The target was flavodoxin I from Bacillales.

Target sequence: MNYKSLKAAIIYASSTGNTLDLAGILQSCFRDFGVEPDLYNAREFRAEGLADLDFAVVATYTWGSGEIPKEMKQVYEAFEQHEVKHLITGAAGTGDRFYPYFCGAVDEFRDMLFVHTNLAATLKIELTPQDKDHERCRQFVKALLARMAI

Starting binder: EEEEAEEEFEDFIEEVEEMIQRRRVRYLFLKRFLELARYALEKYKEFREAEERGENYDFFFDEYSPSDLLKSIIKYLKKKLEKIMEEEEQ

Predicted complex (target, then binder):
Amino acid sequence: MNYKSLKAAIIYASSTGNTLDLAGILQSCFRDFGVEPDLYNAREFRAEGLADLDFAVVATYTWGSGEIPKEMKQVYEAFEQHEVKHLITGAAGTGDRFYPYFCGAVDEFRDMLFVHTNLAATLKIELTPQDKDHERCRQFVKALLARMAI
Amino acid sequence: EEEEAEEEFEDFIEEVEEMIQRRRVRYLFLKRFLELARYALEKYKEFREAEERGENYDFFFDEYSPSDLLKSIIKYLKKKLEKIMEEEEQ
């Protein structure tokens, strides 16, 4: 498989910067495998772009009692409303174990993406990604690429 | 527990098939919904079978038990069916 021609997007929502940092690490991981992902703030992402992608990663924080943040709701609906079973996806996010329902937004995206897409992996990071989390991010991206059935 | 969750999902599939055969209003939406539900069940079975072989189907799915995942997926699908049926009542 020629990874150079593959189209990937990372769609993120971040409140305190932790999830943006995660998205940046995931972007670097894709680049290490020769795939250049487009990085979108959830507010900027247009649903029509989903059909042209090979890979899509959602990187989200968790709001309230395990809920998807407001800016991610339209992204969630875009996956539900389009024919995207071919799309290889991953759901990643940051959270704080101090609160109940650690990374509950990742679980919400997991269920929806499992039904509507070819979900390959999930990844839950506590707070700001640490050095130990970089290998986990690499394995997450590797799992998505392996789903391509080269 | 896993057998119980899978049985619940298959019963749910049969319920949707009966709705389709009765030609409920929103017939095409119910048929598309059934396709999604069958796809989800098929992916779950692939995950379960890979896990039984000792294979890591997805690196991070092994944070979830297969039965807990299946129950969560059933709950998601039931919510979607509810919305389809609400539109029929209008």
């Amino acid at each position: 498989m020629n990874y150079k021609s593959l189209k990937a997007a990372i769609i993120y929502a971040s409140s305190t910067g932790n999830t943006l940092d995660l998205a940046g690490i995931l972007q670097s991981c894709f680049r290490d495998f020769g795939v250049e992902p487009d990085l979108y703030n959830a507010r900027e992402f247009r649903a029509e772009g989903l059909a042209d992608l090979d890979f899509a990663v959602v990187a989200t924080y968790t709001w309230g009692s395990g809920e998807i943040p407001k800016e991610m709701k339209q992204v969630y609906e875009a996956f539900e409303q389009h024919e995207v079973k071919h799309l290889i996806t991953g759901a990643a996010g940051t959270g704080d174990r101090f609160y109940p329902y650690f990374c509950g937004a990742v679980d919400e995206f997991r269920d929806m993406l499992f039904v509507h897409t070819n979900l390959a992996a999930t990844l839950k990071i506590e707070l700001t990604p640490q050095d130990k989390d970089h290998e986990r991010c690499r394995q997450f991206v590797k799992a998505l690429l392996a789903r391509m059935a080269i | 527990e896993e057998e119980e969750a899978e049985e619940e999902f298959e019963d749910f599939i049969e319920e949707v098939e009966e709705m389709i055969q009765r030609r409920r209003v929103r017939y095409l939406f119910l048929k598309r919904f059934l396709e999604l539900a069958r796809y989800a069940l098929e992916k779950y079975k692939e995950f379960r079978e890979a896990e039984e072989r000792g294979e890591n189907y997805d690196f991070f799915f092994d944070e979830y038990s297969p039965s807990d995942l299946l129950k969560s997926i059933i709950k998601y699908l039931k919510k979607k069916l509810e919305k389809i049926m609400e539109e029929e009542e209008q």

All structures and binding outcomes here came from prediction, not measurement.

## Trial 1: Third helix

Y76->M/L77->W replaced a binder tyrosine that hydrogen-bonded to target E80 and H116, and a leucine resting on target V115. The pair was expected to reduce affinity. Tryptophan still reached V115, but methionine, lying against target D111 and M112, could not reproduce the hydrogen bonds, a plausible cause.

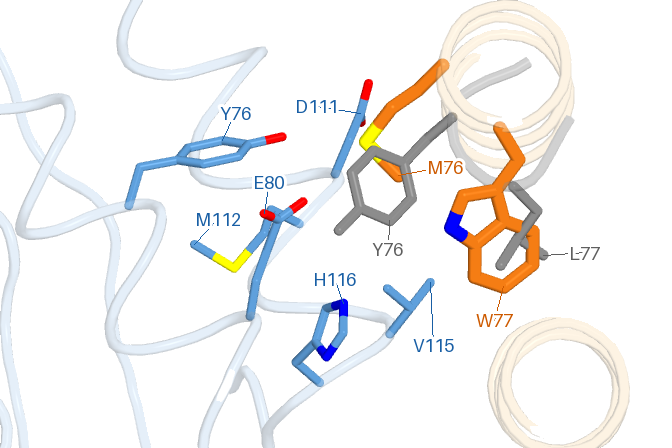
Y76->M/L77->W near target E80, V115 and H116, with old side chains gray, new ones orange and target residues blue. In every panel, a dashed line is a polar contact in that particular model; the text counts only contacts that most of the models share.

## Trial 2: Long loop and third helix

In E63->Y/I73->S, the loop glutamate had grazed target K124, and the isoleucine had covered target D111, F114 and V115. The modelled interaction got weaker. Tyrosine only brushed target R97, while serine kept just F114, perhaps too polar a partner for that ring.

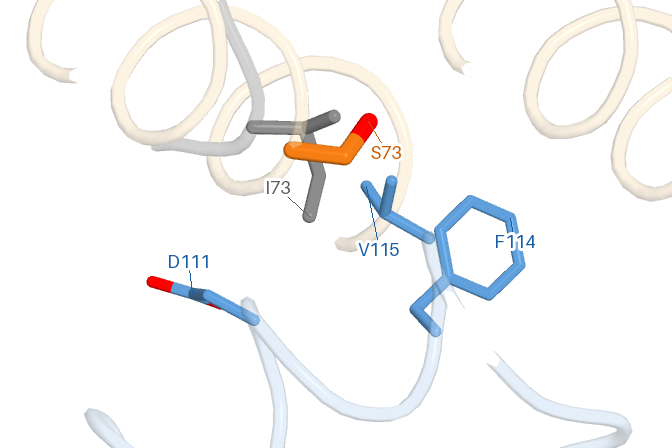
I73->S beside target D111, F114 and V115.

## Trial 3: Second helix

E35->I/Y39->S removed a glutamate near target K85 and a tyrosine that contacted target K85 and V115 and hydrogen-bonded to the T117 backbone. Predicted binding hardly moved. Neither replacement held a contact, so the tyrosine seemed dispensable, though new contacts from binder D62 may have compensated.

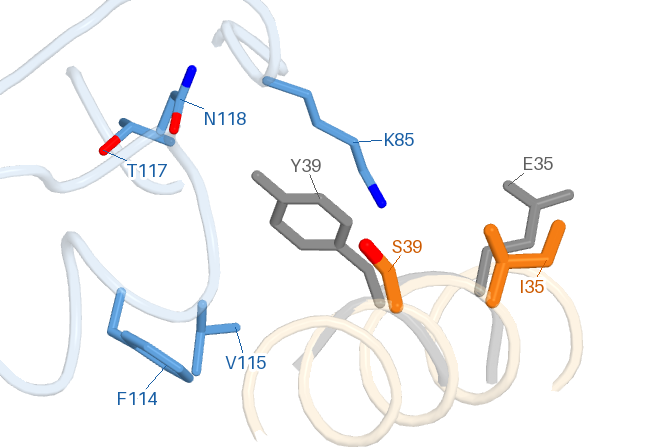
Y39->S/E35->I near target K85, V115 and T117.

## Trial 4: Second and third helices

Y39->H/I73->V revisited the tyrosine by target T117 and the isoleucine over target F114. This combination was predicted to boost binding and became the current lead. Histidine retained K85 and the T117 hydrogen bond, valine stayed on F114, and binder A40 and Y44 gained contacts with target V115 and F114, respectively. Smaller side chains may have let the helices settle better, but neither substitution was tested alone.

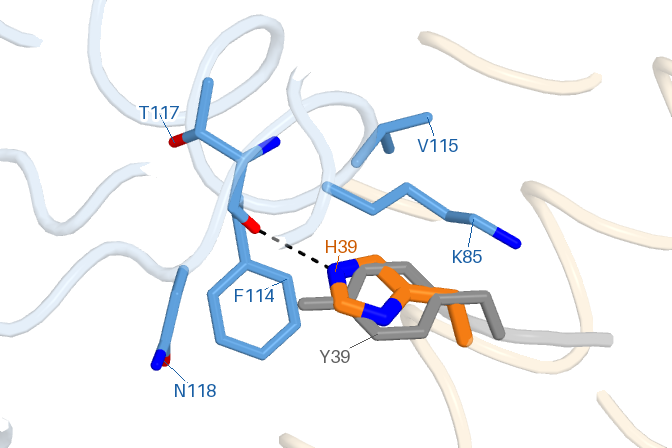
Y39->H beside target K85, V115 and T117.

## Trial 5: Positions 63 and 69

E63->D/L69->F shortened an acid now paired with target R97 and enlarged a leucine lying against target R110 and F114. By the model, the variant was less likely to bind. Aspartate switched to target K124, and phenylalanine kept the leucine's partners. Binder H39 lost its hold on target K85 and T117, but the contacts offered no clear explanation.

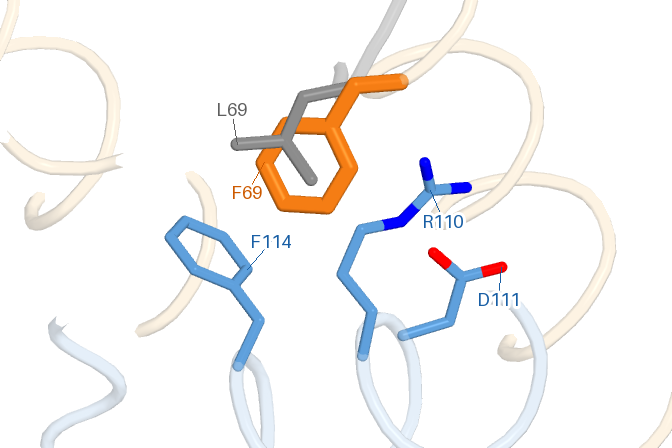
L69->F beside target R110, D111 and F114.

## Trial 6: Loop aromatics

F59->L/Y64->F altered a ring touching target R147 and a tyrosine that hydrogen-bonded to target D107 and contacted R110, T122 and K124. The substitutions were expected to hurt. Leucine moved to target A120, and F64 kept only R110. Losing the hydroxyl may have loosened the loop, whose other residues also shed contacts.

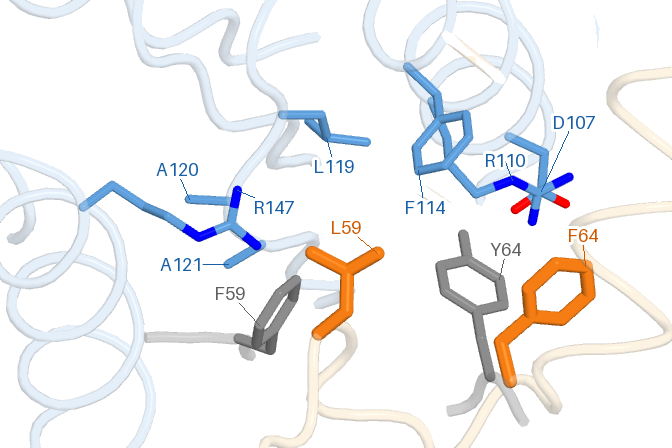
Y64->F/F59->L near target D107, R110, A120 and R147.

## Trial 7: Positions 35 and 61

E35->L/F61->W replaced the glutamate at the fringe of target K85 and a phenylalanine nestled against target F114 and L119 through T122. Predicted affinity fell sharply. Leucine made no lasting contact, and tryptophan shifted toward target R110. Binder D62 lost its backbone pairing with target T122, suggesting that the larger ring displaced the loop.

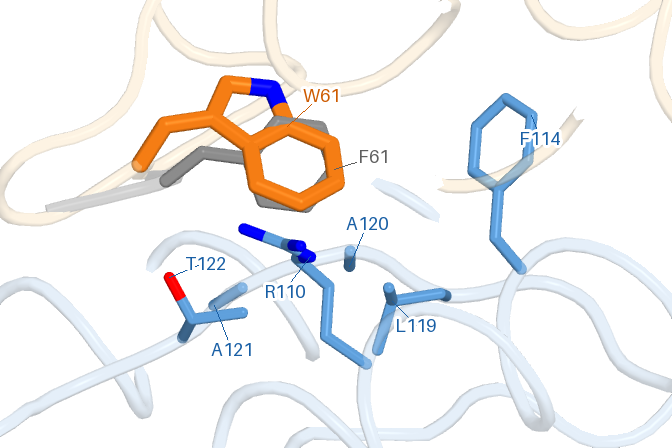
F61->W near target R110, F114, L119 and T122.

## Trial 8: Positions 62 and 76

D62->Y/Y76->M exchanged an aspartate that engaged target T122, L123 and R136, along with the tyrosine bonded to target E80 and H116. The modelled interaction got much weaker. Y62 found no steady partner, and methionine again lacked the hydrogen bonds. Losing polar anchors at two separate sites may explain why the drop exceeded that in trial 1.

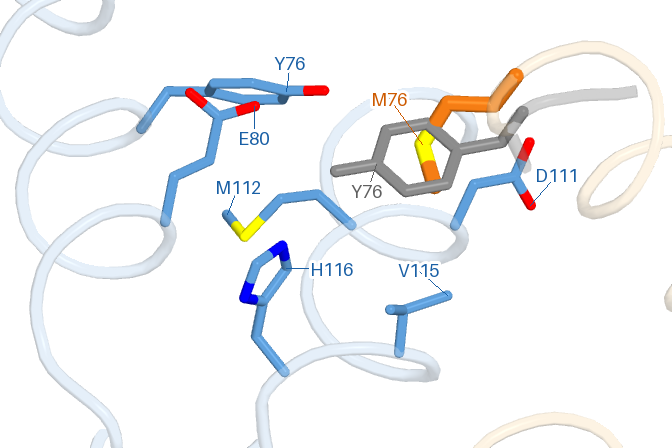
Y76->M near target E80, M112, V115 and H116.

## Trial 9: Both loops and third helix

R24->P/E63->D/L69->F/K83->R combined the trial 5 pair, at positions facing target R97, R110 and F114, with substitutions at two binder residues lacking steady contacts. The set was expected to enhance affinity and became the current lead.

R83 formed a salt bridge with target E80, F69 lay against R110 and F114, and binder K43 bonded to the F114 backbone. P24 stayed off the target but may have stiffened its loop. Because the pair had been unfavorable alone, the gain seemed to require P24, R83 or both.

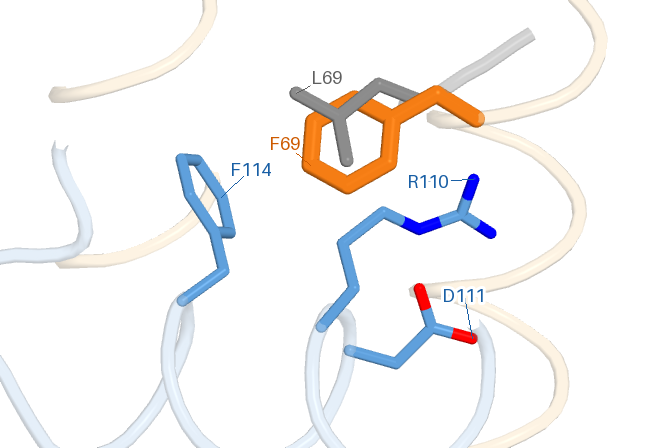
L69->F with target R110, D111 and F114.

## Trial 10: Positions 36 and 62

L36->D/D62->I swapped a leucine on target V115 and H116 and the aspartate now contacting target L123, K124 and R136. Expected affinity stayed about level. The binder shifted, with D36 forming a salt bridge to target K85 and I62 making no stable contact. One charge pair may have offset the loss of another.

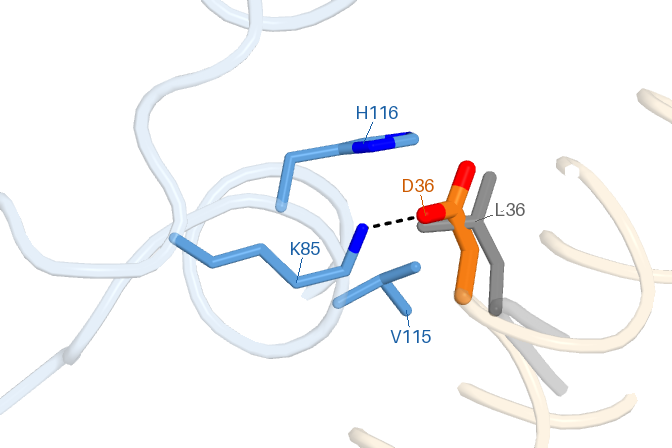
L36->D beside target K85, V115 and H116.

## Trial 11: Positions 43 and 76

K43->S/Y76->A truncated a lysine bonded to the backbone of target F114 and T117, plus the tyrosine reaching target E80 and H116. This was predicted to diminish binding severely. The model could not place the binder reliably, so new contacts were unknown. Both replacements were probably too short to reach the old hydrogen-bond partners.

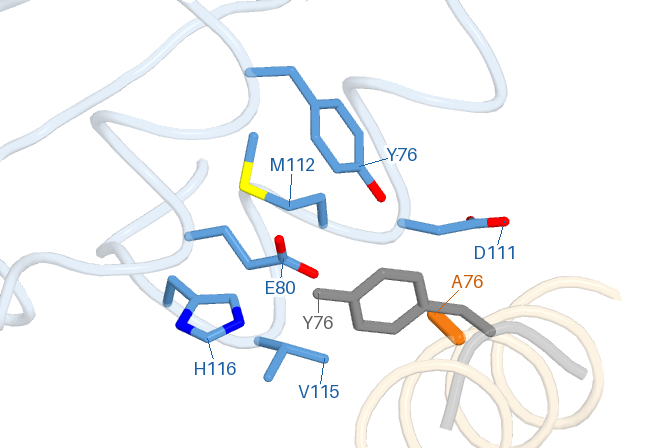
Y76->A with target E80, M112, V115 and H116.

## Trial 12: Positions 62 and 72

D62->E/S72->N lengthened the acid paired with target R136 and replaced a serine hydrogen-bonded to target R110 and D111. The modelled interaction was essentially unchanged. Glutamate preserved the salt bridge, while asparagine only skimmed the serine's partners, implying that those hydrogen bonds were not essential.

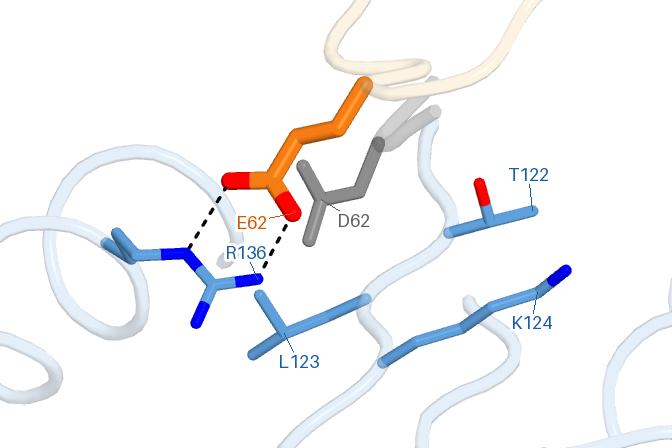
D62->E near target L123, K124 and R136.

## Trial 13: Middle of the long loop

F60->P/D62->F replaced the aspartate by target R136 and a phenylalanine that touched target F140 and paired, backbone to backbone, with A120 and T122. The model rated binding about as likely as before. Proline, which has no backbone NH to donate, rested on target A120 and A121, and F62 had no steady partner. The loop apparently tolerated another arrangement.

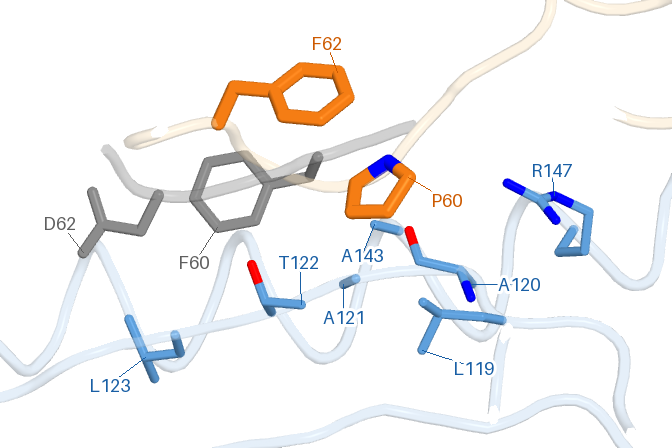
F60->P/D62->F along target A120, A121, T122 and L123.

## Trial 14: Across the helical face

R32->N/K43->N/Y76->N/L77->Y changed the binder's arginine paired with target E83, its lysine at the target F114 backbone, its tyrosine at target E80 and H116, and its leucine on target V115. The variant was far less likely to bind, by the model, and no dependable pose emerged. Sharing the loss of K43 and Y76 with trial 11 pointed to those positions without separating them.

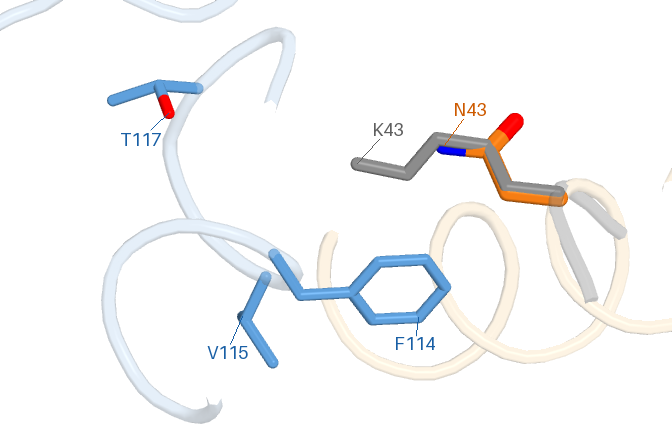
K43->N near target F114, V115 and T117, with the variant laid onto the earlier design's pose.

## Trial 15: Positions 59 and 60

F59->I/F60->V removed one ring lying on target F114, L119 and A120 and another touching target F140. The pair was expected neither to help nor to hurt. Isoleucine kept the same partners, while valine met target A143 and preserved the backbone pairing. Branched aliphatic residues, which suit extended strands, seemed sufficient.

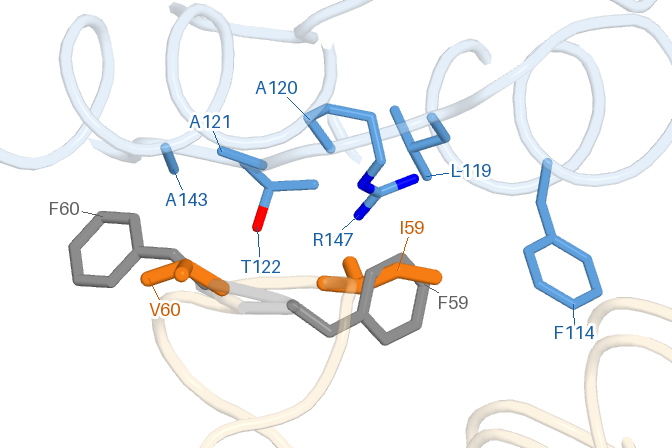
F60->V/F59->I near target F114, L119, A120, T122 and A143.

## Trial 16: Positions 60 and 62

F60->P/D62->S again replaced the residues facing target F140 and R136. No appreciable change in affinity was predicted. Proline sat against target A120 and A121 with a backbone hydrogen bond to T122, and serine made no persistent contact. The aspartate's salt bridge again looked optional.

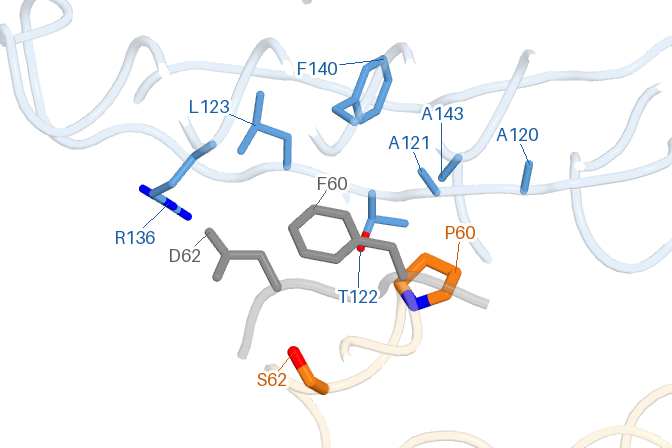
F60->P/D62->S near target A120, A121, T122 and R136.

## Trial 17: First helix and long loop

E6->L/F61->E changed a glutamate away from the interface and the phenylalanine against target L119 and T122. The modelled interaction got stronger, making this the current lead. E61 formed a salt bridge with target R136, binder F59 took over backbone pairing with T122, and F60 moved onto target R110. This shift in loop register plausibly helped, although L6, still without target contacts, could have stabilized its helix.

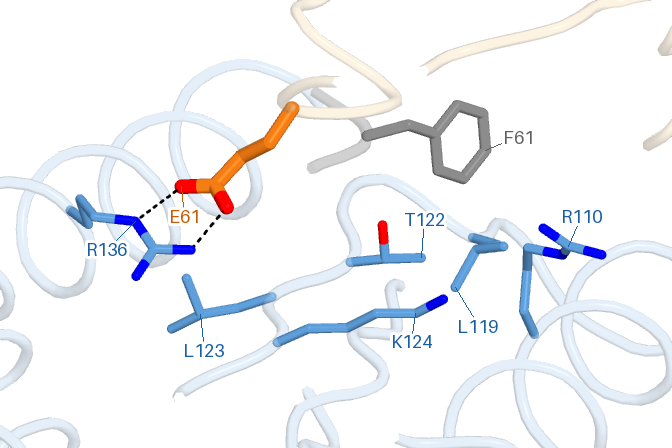
F61->E near target L119, T122 and R136.

## Trial 18: Positions 32 and 44

R32->K/Y44->F altered the arginine paired with target E83 and a tyrosine against target F114. Predicted binding held roughly steady. Lysine dropped the salt bridge and phenylalanine stayed on F114, suggesting that neither the bridge nor the hydroxyl mattered much.

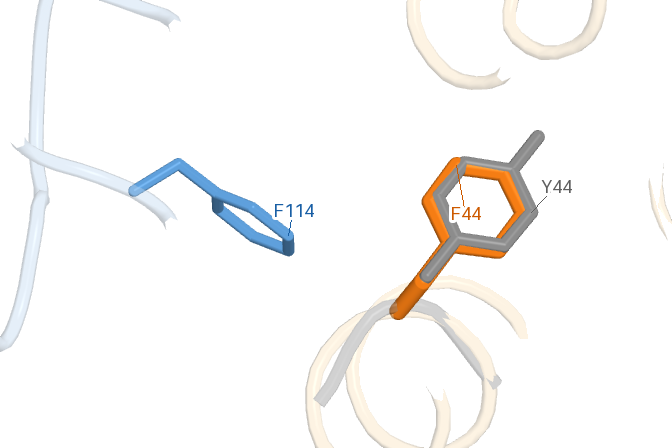
Y44->F beside target F114.

## What the predictions favored

The best design came from trial 17 and carried E6->L/R24->P/Y39->H/F61->E/E63->D/L69->F/I73->V/K83->R. It was predicted to bind far better than the start, through a confidently modelled interface.

Final binder: EEEEALEEFEDFIEEVEEMIQRRPVRYLFLKRFLELARHALEKYKEFREAEERGENYDFFEDDYSPSDFLKSVIKYLKKKLERIMEEEEQ

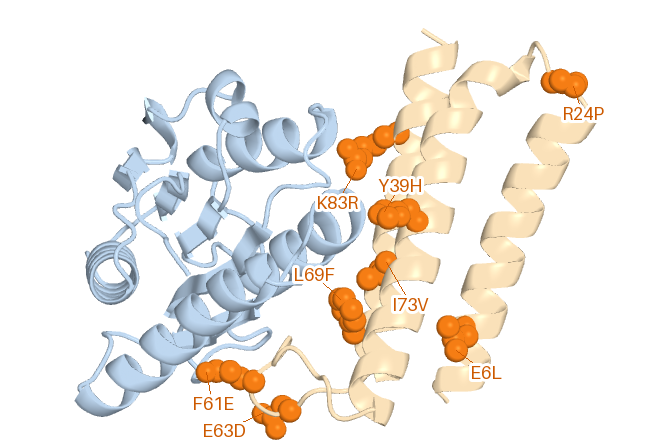
The final complex, with the target pale blue, the binder pale orange and side chains differing from the start as orange spheres.

The predictions favored nonpolar cover for target F114 and V115, supplied by binder L36, Y44, F59, F69, V73 and L77. Around that patch, they favored tyrosine at binder 76 to hydrogen-bond with target E80 and H116, and lysine at 43 to reach the backbone of target F114, V115 and T117. Basic residues at binder 80 and 83 complemented target E80. The long loop fared best with its backbone paired to target T122 and an acid at 61 facing target R136, while binder positions 60 and 62 accepted varied side chains.

The main thing to avoid was replacing binder Y76, especially together with K43, since every variant lacking it had weaker predicted binding. Tryptophan at 61, serine at 73 and loss of the Y64 hydroxyl also appeared in unfavorable variants. Because substitutions always came in groups, each of these preferences remained an inference.